# Substitutions in an antibody Fv against NrdR

The target is the transcriptional repressor NrdR from Heyndrickxia coagulans, possibly a single domain of it: MEETPLIVVKKDGNREEFNREKILRGLIKACEKRPVSLDQLEKISMEIEKEIRRQGYTEVSSTLIGEMVMDRLSKVDEVAYVRFASVYRQFKDLNVFLDELKELLNKNA

The starting Fv, numbered sequentially along each chain: VH: EVKLEESGGGLVQPGGSMKLSCVASGINPLLSIFSWVRQSPEKGLEWVAEINPKLQNYATHYAASVKGRFTISRDDSKSSVYLQMNNLRPEDTGIYYCTTYDFLIRITPYWGQGTSLTVSS VL: DIVLTQSPASLAVSLGQRATISCRASESLISDDIILLNWFQQRPGQPPKLLIYAANWRKSGVPARFSGSGSGTDFSLNIHPMEEDDTAMYFCQQQLESPLTFGGGTKLEIK

Predicted structure:
């Protein structure tokens, strides 16, 4: 049992335990039908966890995690990045946001 | 890996013109804001100009000290940013850095190596 | 424009001792529970290099002897223990709004 508890603090103040698998699942969903390998996404999720834990803090904002994910994903796939950003920037109607951005995404397809 | 490479600096006389270029690689231009920042011993680091991505209509902004003399532009198909500098003055002397950040990602700005401009008679 | 005021302008510190550099912002740098203040190191003849982002988060590869603190408008960069390779200029920079502005810099030297 090597894992130190790390708490994610959300914008609404709610708290949950950090879960790298949740990050990975979000990456996989954002990269659906995109030419991005699972290995790349696993590496991104592991690098983010290592960076957070290296700091030594017990808490991290979900907003900061989202920016870490977006930073890495933006260098890998532009469409996946925008999909992920819609979730982490808390756009209230994800389907409407994705529809508005789908025109932009299809231009790159 | 993100890389920004500036070029075009050199020696120029007061009143002259110079165009700087910056080639960006490893970056998504869709949401990227590009800026020029200059550095001199007298004024330190000074923001010069910025250009917003296509989504924000490529809007530009300039420091008061350069407005009307400098023009920032970008060509996303070439991953390039430019700074046209006219009517140069000795106080424009410095190292010019190309910088970038994403308008949704505020935690990791990127900087180039810089290109030197000397305005002297 | 957000004004960043750094102090001191110059600082000499003995090997192994603590260096503290201050940065004060003209308005709060908090947005969405992120503190948008960065610290850069610039060694002679080199471009600025990001050390600290989000006020207290060390960039990958930055040793733990560099630490940032502060919130709102008052920030500090601490270097402890001071090593020879830390001789450089140090800048704070705000990432909250354009134009992205900088502190005046602090020249750090070994005493």

All structures and binding outcomes here come from computed predictions rather than measurements.

## The heavy loops and neighboring light-chain contacts

The first candidate is heavy T108R + light K59S. Heavy Thr108, in CDR-H3, hydrogen-bonds to target Asp71, and light Lys59, in CDR-L2, makes a backbone hydrogen bond with target Arg54. The variant looks like a better binder in the prediction and becomes the reference, the design on which further substitutions are made. Arg108 forms a salt bridge with Asp71, and Ser59 keeps the backbone bond. The larger side chain may engage Asp71 more fully, though either substitution could be responsible.

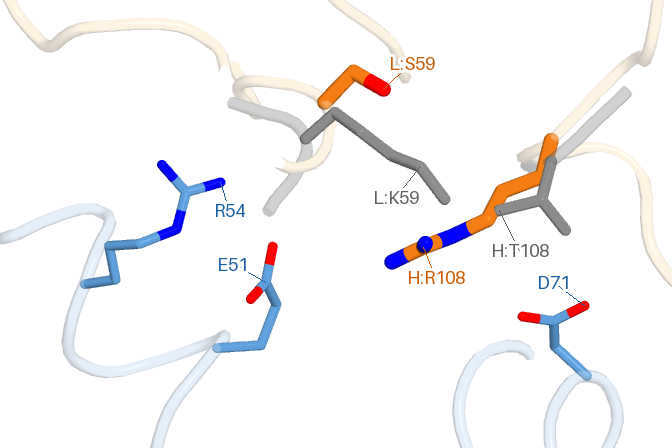
Heavy T108R + light K59S near target Glu51, Arg54 and Asp71, with old side chains gray, new ones orange and target residues blue. These views use one predicted model apiece and draw its polar contacts as dashes; the text counts only contacts that most of the models share.

Next comes heavy L30K + F103Y with light D33E + Y53I. Heavy Leu30 rests against target Glu78, while heavy Phe103 has no lasting contact. Light Asp33 grazes target Lys10, Lys11 and Ser61, and light Tyr53 grazes target Leu64 and Met68. With these changes, the Fv is predicted to bind worse. Lys30 pairs with target Glu103 and Glu33 meets Lys11, but Tyr103 and Ile53 find no partner. Heavy Ile107 also leaves Met68, so lost nonpolar contact may outweigh the new salt bridge.

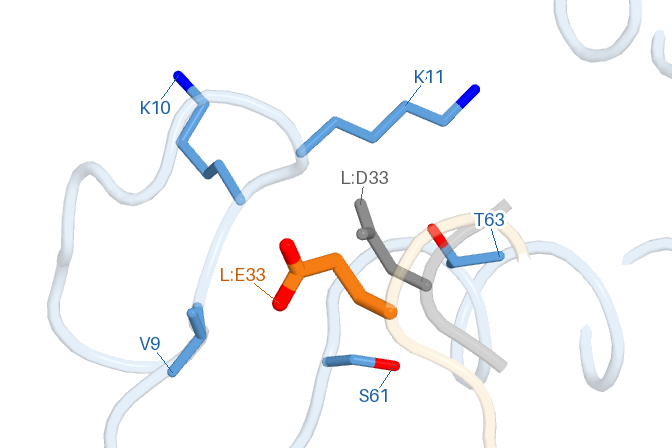
Light D33E beside target Lys10, Lys11 and Ser61.

Heavy N28R + R106Y with light I34K + Y53W follows. Heavy Asn28 touches target Glu78, and heavy Arg106 forms a salt bridge with target Glu67. Light Ile34 covers target Thr63, Leu64 and Glu67, close to light Tyr53. The set yields a looser binder in the model. Arg28 bonds to the backbone of target Val76, and Trp53 settles against Leu64 and Met68. Lys34 takes over the salt bridge but leaves Leu64 and sits near the positive target Arg89, which may make it a poor stand-in for Arg106.

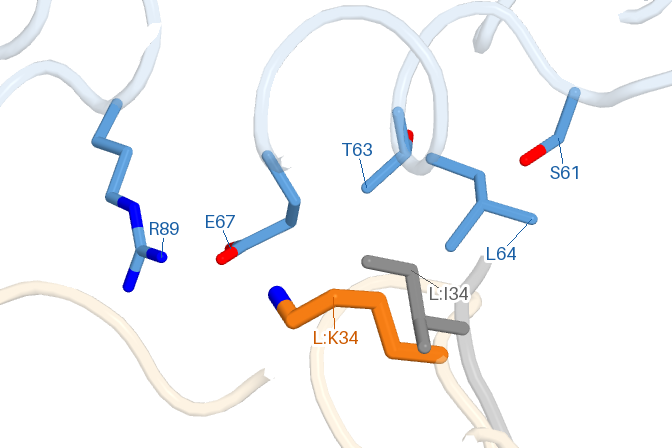
Light I34K with target Thr63, Leu64, Glu67 and Arg89.

## Around target Tyr81 and Phe97

In heavy L55I + F103W, the CDR-H2 residue Leu55 starts against target Phe91, Val96, Phe97 and Glu100, while Phe103 in CDR-H3 has no stable partner. The predicted effect is to reduce binding. Trp103 reaches Phe97, but Ile55 retains only Phe97 and Glu100. In this setting, the new aromatic contact may not repay the lost hydrophobic coverage.

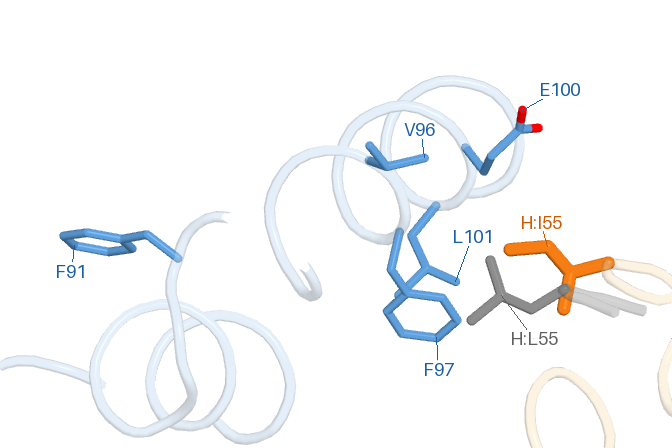
Heavy L55I facing target Phe91, Val96, Phe97 and Glu100.

Heavy L55I + Q56L + D102K + F103W repeats that pair and also replaces Gln56, which is clear of the target, and Asp102, which hydrogen-bonds to target Tyr81. This candidate is likely a better binder, by the prediction, and all four substitutions enter the reference.

Lys102 lies against target Ser74 and Tyr81 and forms a salt bridge with target Glu78. Trp103 contacts target Leu94 and Phe97 and makes a backbone hydrogen bond with Tyr81, while heavy Leu30 and Leu31 gain nonpolar contacts. Only Q56L + D102K separates this candidate from the previous one. Because Leu56 touches nothing on the target, reversing the charge near Glu78 is the more plausible cause.

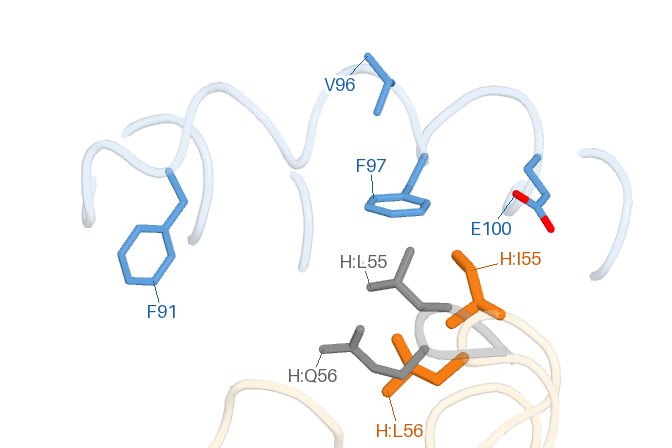
Heavy L55I + Q56L near target Phe91, Val96, Phe97 and Glu100.

Heavy L31V + K102I + W103V + R106Q alters the new Lys102 and Trp103 contacts, together with Leu31, which spans target Glu78, Tyr81 and Leu101, and Arg106, the partner of target Glu67. The modelled variant looks like a far worse binder than the reference. The salt bridges to Glu78 and Glu67 disappear, Val31 keeps only Tyr81, and Val103 falls short of target Leu94. Losing charge pairing and hydrophobic reach together probably explains the size of the drop.

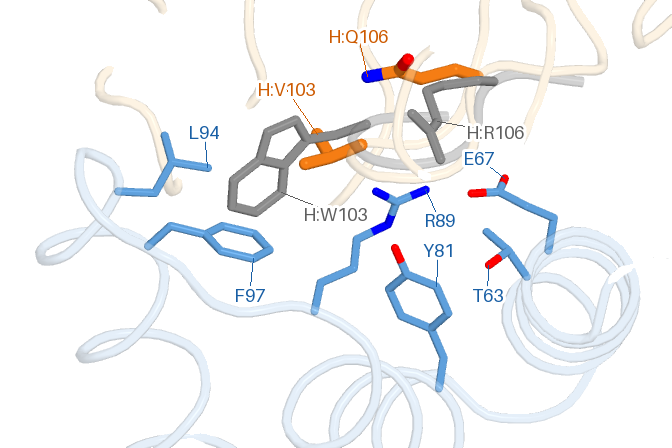
Heavy W103V + R106Q among target Glu67, Tyr81, Arg89, Leu94 and Phe97.

Heavy N52G + L104I changes Asn52, which has no regular target contact, and Leu104, which touches target Leu94. With this pair, the Fv is expected to bind worse. Ile104 actually reaches further partners, target Met70, Ala85 and Arg89, so its contacts do not explain the result. Branching close to the backbone might disturb CDR-H3, or glycine might loosen CDR-H2.

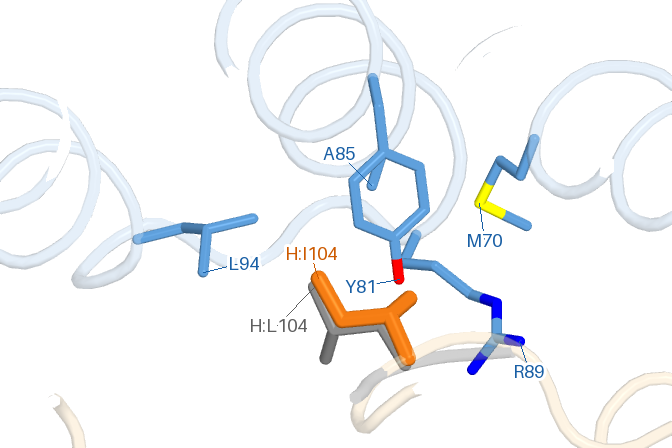
Heavy L104I beside target Met70, Ala85, Arg89 and Leu94.

## CDR-L2 and the flanks of CDR-H3

Heavy I107H + light N56V involves two separate sites. Heavy Ile107 lies across target Glu67, Met68 and Asp71, and light Asn56 meets target Tyr57 with a backbone hydrogen bond. The pair yields a binder computed to be about equivalent to the reference, which stays unchanged. Val56 preserves the Tyr57 contacts, as a backbone bond allows. His107 only brushes Asp71, and heavy Arg108 loses its salt bridge there, so the contacts leave the even outcome unexplained.

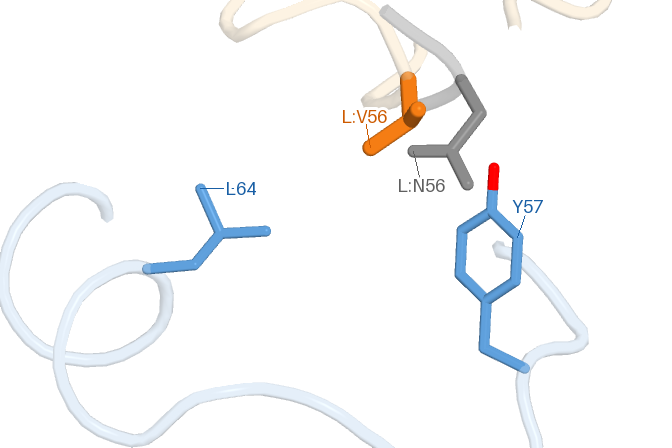
Light N56V with target Tyr57 and Leu64.

The next candidate is heavy Y110K + light R58F. Heavy Tyr110 hydrogen-bonds to target Lys75. Light Arg58 makes backbone hydrogen bonds with target Arg54 and Gln55, despite sharing the charge of Arg54. The predicted effect is to leave binding much as it was, and neither change is kept. Phe58 stays against Gln55 and gives up both the bonds and the repulsion with Arg54, while Lys110 puts a like charge near Lys75. Gains and losses may cancel.

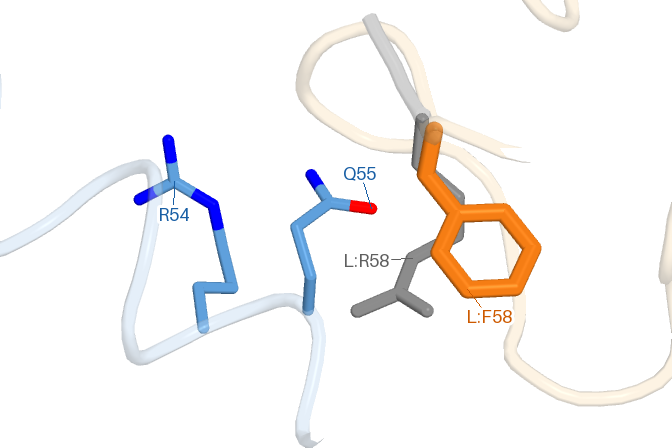
Light R58F beside target Arg54 and Gln55.

## CDR-H1 and the middle of CDR-H3

In heavy L30E + light S59Q, heavy Leu30 begins against target Leu104 and Leu105, and light Ser59 holds the backbone bond to target Arg54. The candidate is likely on par with the reference, according to the model, and is set aside. Glu30 still touches both leucines, perhaps through its methylene groups, whereas Gln59 loses contact. Neither original side chain appears essential.

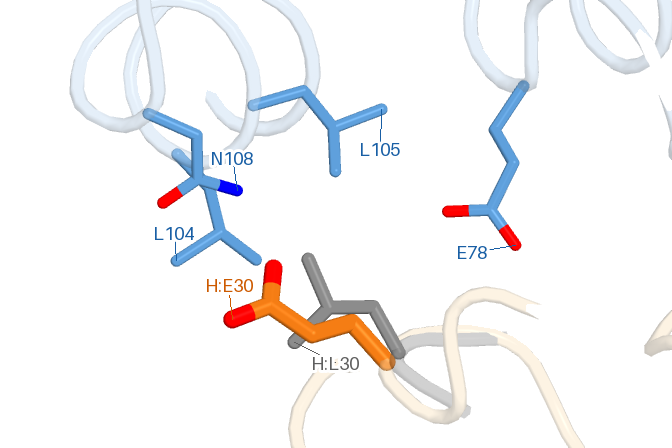
Heavy L30E near target Glu78, Leu104 and Leu105.

Heavy N28Y + L30W + L104H + R106L replaces the residues that meet target Glu78, the Leu104 and Leu105 pair, Leu94 and Glu67, respectively. With these substitutions, the Fv is predicted to bind far worse. Tyr28 stays by Glu78, but Trp30 loses Leu105. His104 exchanges Leu94 for a backbone bond with target Arg89, and Leu106 cannot form a salt bridge. Every replacement of heavy Arg106 so far accompanies a decline, suggesting that its charge matters, although none isolates it.

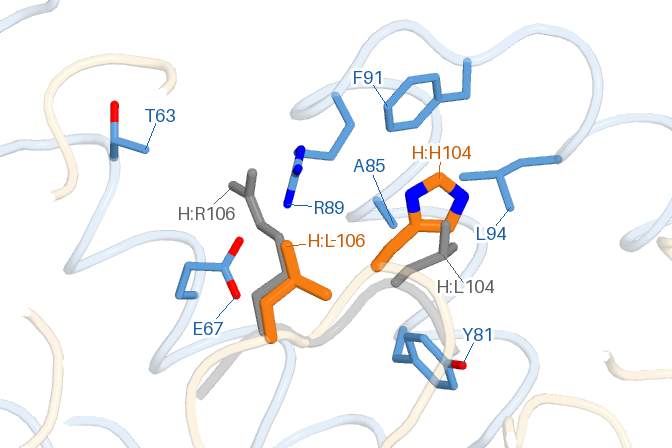
Heavy L104H + R106L with target Glu67, Tyr81, Arg89 and Leu94.

Heavy N28I + L104F returns to Asn28, next to target Glu78, and Leu104, next to target Leu94. The pair yields a looser binder in the prediction. Ile28 keeps its neighbor, and Phe104 reaches target Ala85, Phe91 and Phe97, but neither Phe104 nor heavy Trp103 now touches Leu94. Leucine's shape may best suit the loop here, though Ile28 could share the cost.

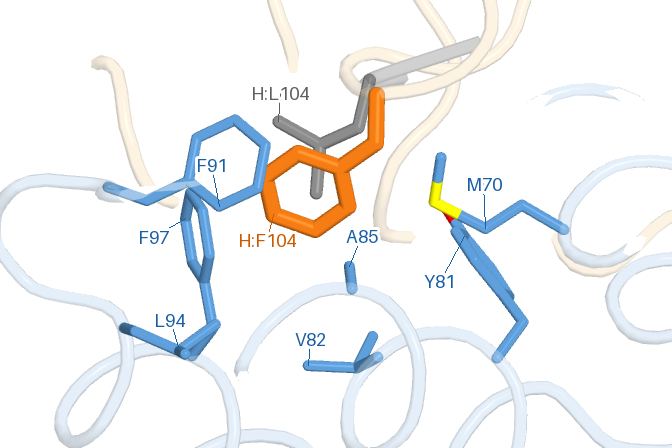
Heavy L104F among target Ala85, Phe91, Leu94 and Phe97.

## The base of CDR-H3 and its neighbors

Heavy R108H + light Y53F concerns Arg108, which forms salt bridges with target Glu51 and Asp71 near target Arg72, and the framework residue Tyr53, which hydrogen-bonds to Glu51. The modelled variant looks neither better nor worse than the reference and is not adopted. His108 hydrogen-bonds to Asp71, and Phe53 contacts target Leu64. Relief from the repulsion with Arg72 and added nonpolar contact may offset the lost polar interactions.

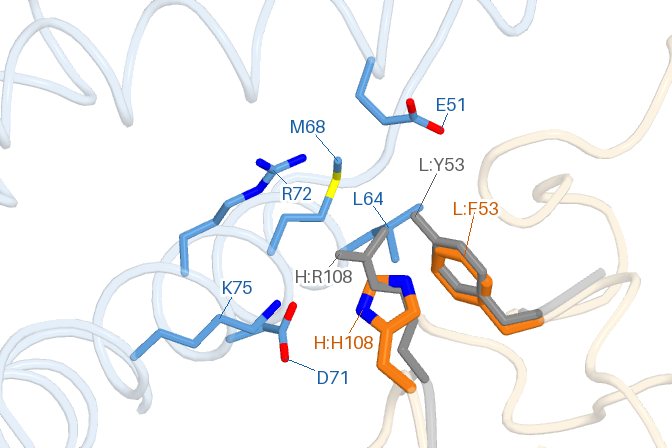
Heavy R108H + light Y53F near target Glu51, Leu64, Asp71 and Arg72.

Heavy I55H + R108W changes the same arginine along with Ile55, which touches target Phe97 and Glu100. The Fv is expected to bind about equally well, so the reference stands. His55 keeps Phe97, and Trp108 spreads over target Glu67, Met68 and Asp71. Broad surface contact can apparently replace charge pairing at heavy position 108.

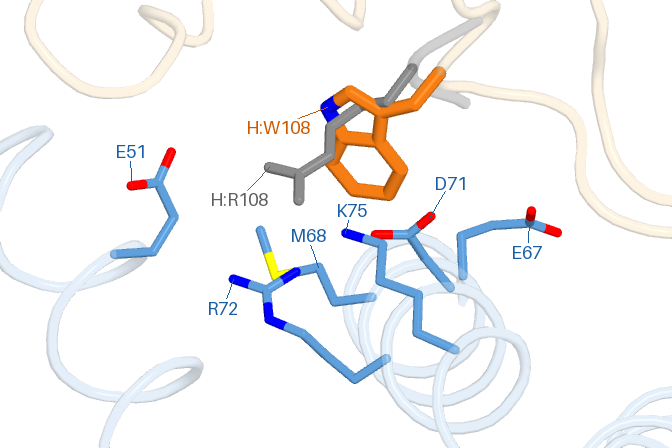
Heavy R108W beside target Glu67, Met68 and Asp71.

Heavy P109N + light N56S alters Pro109, which has no lasting target contact, and Asn56, the partner of target Tyr57. The pair yields a tighter binder in the prediction and becomes the reference. Asn109 remains clear of the target, and Ser56 keeps the Tyr57 contacts. Nearby, light Tyr53 gains contact with target Met68, and light Arg58 closes against target Arg54. A small adjustment of the loops may be responsible, but the direct contacts offer no explanation.

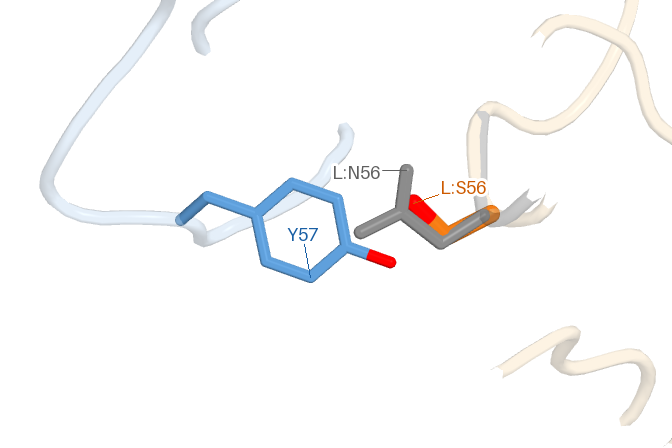
Light N56S next to target Tyr57.

## What the target wants

The best design overall carries heavy L55I + Q56L + D102K + F103W + T108R + P109N and light N56S + K59S. It has a confidently modelled interface and is predicted to bind far better than the starting Fv.

Its sequence: VH: EVKLEESGGGLVQPGGSMKLSCVASGINPLLSIFSWVRQSPEKGLEWVAEINPKILNYATHYAASVKGRFTISRDDSKSSVYLQMNNLRPEDTGIYYCTTYKWLIRIRNYWGQGTSLTVSS VL: DIVLTQSPASLAVSLGQRATISCRASESLISDDIILLNWFQQRPGQPPKLLIYAASWRSSGVPARFSGSGSGTDFSLNIHPMEEDDTAMYFCQQQLESPLTFGGGTKLEIK

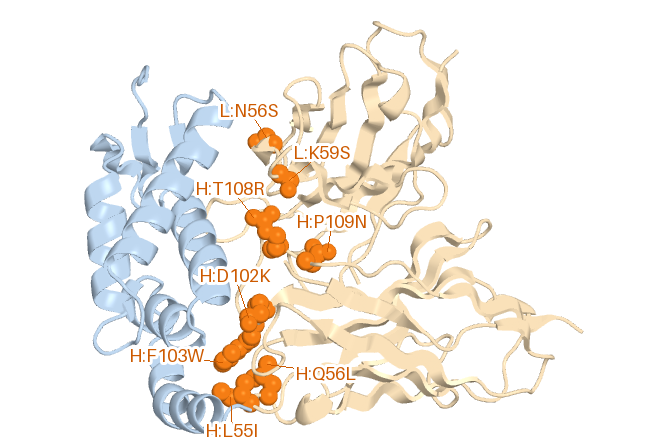
The final complex, with the target pale blue, the binder pale orange and side chains that differ from the start as orange spheres.

The predictions favor a CDR-H3 that offers positive charges to the target's acidic residues: heavy Lys102 for Glu78 and heavy Arg106 for Glu67. Heavy position 108, facing target Asp71, accepts arginine, histidine or tryptophan.

They also favor nonpolar side chains of suitable shape. Heavy Leu31, Ile55, Trp103 and Leu104 cover the target patch formed by Tyr81, Leu94, Phe97 and Leu101. Heavy Ile105 and light Trp57, neither of them varied, add contacts around target Met70 and Tyr57, respectively, and light Ile34 covers target Leu64. Light positions 56, 58 and 59 bond largely through the backbone and tolerate varied side chains.

The predictions argue against removing the charges at heavy 102 and 106, shrinking heavy Leu31 and Trp103, or replacing heavy Asn28 and Leu104, even when a replacement touches more of the target. Since every candidate combines substitutions, these preferences remain inferences about individual positions.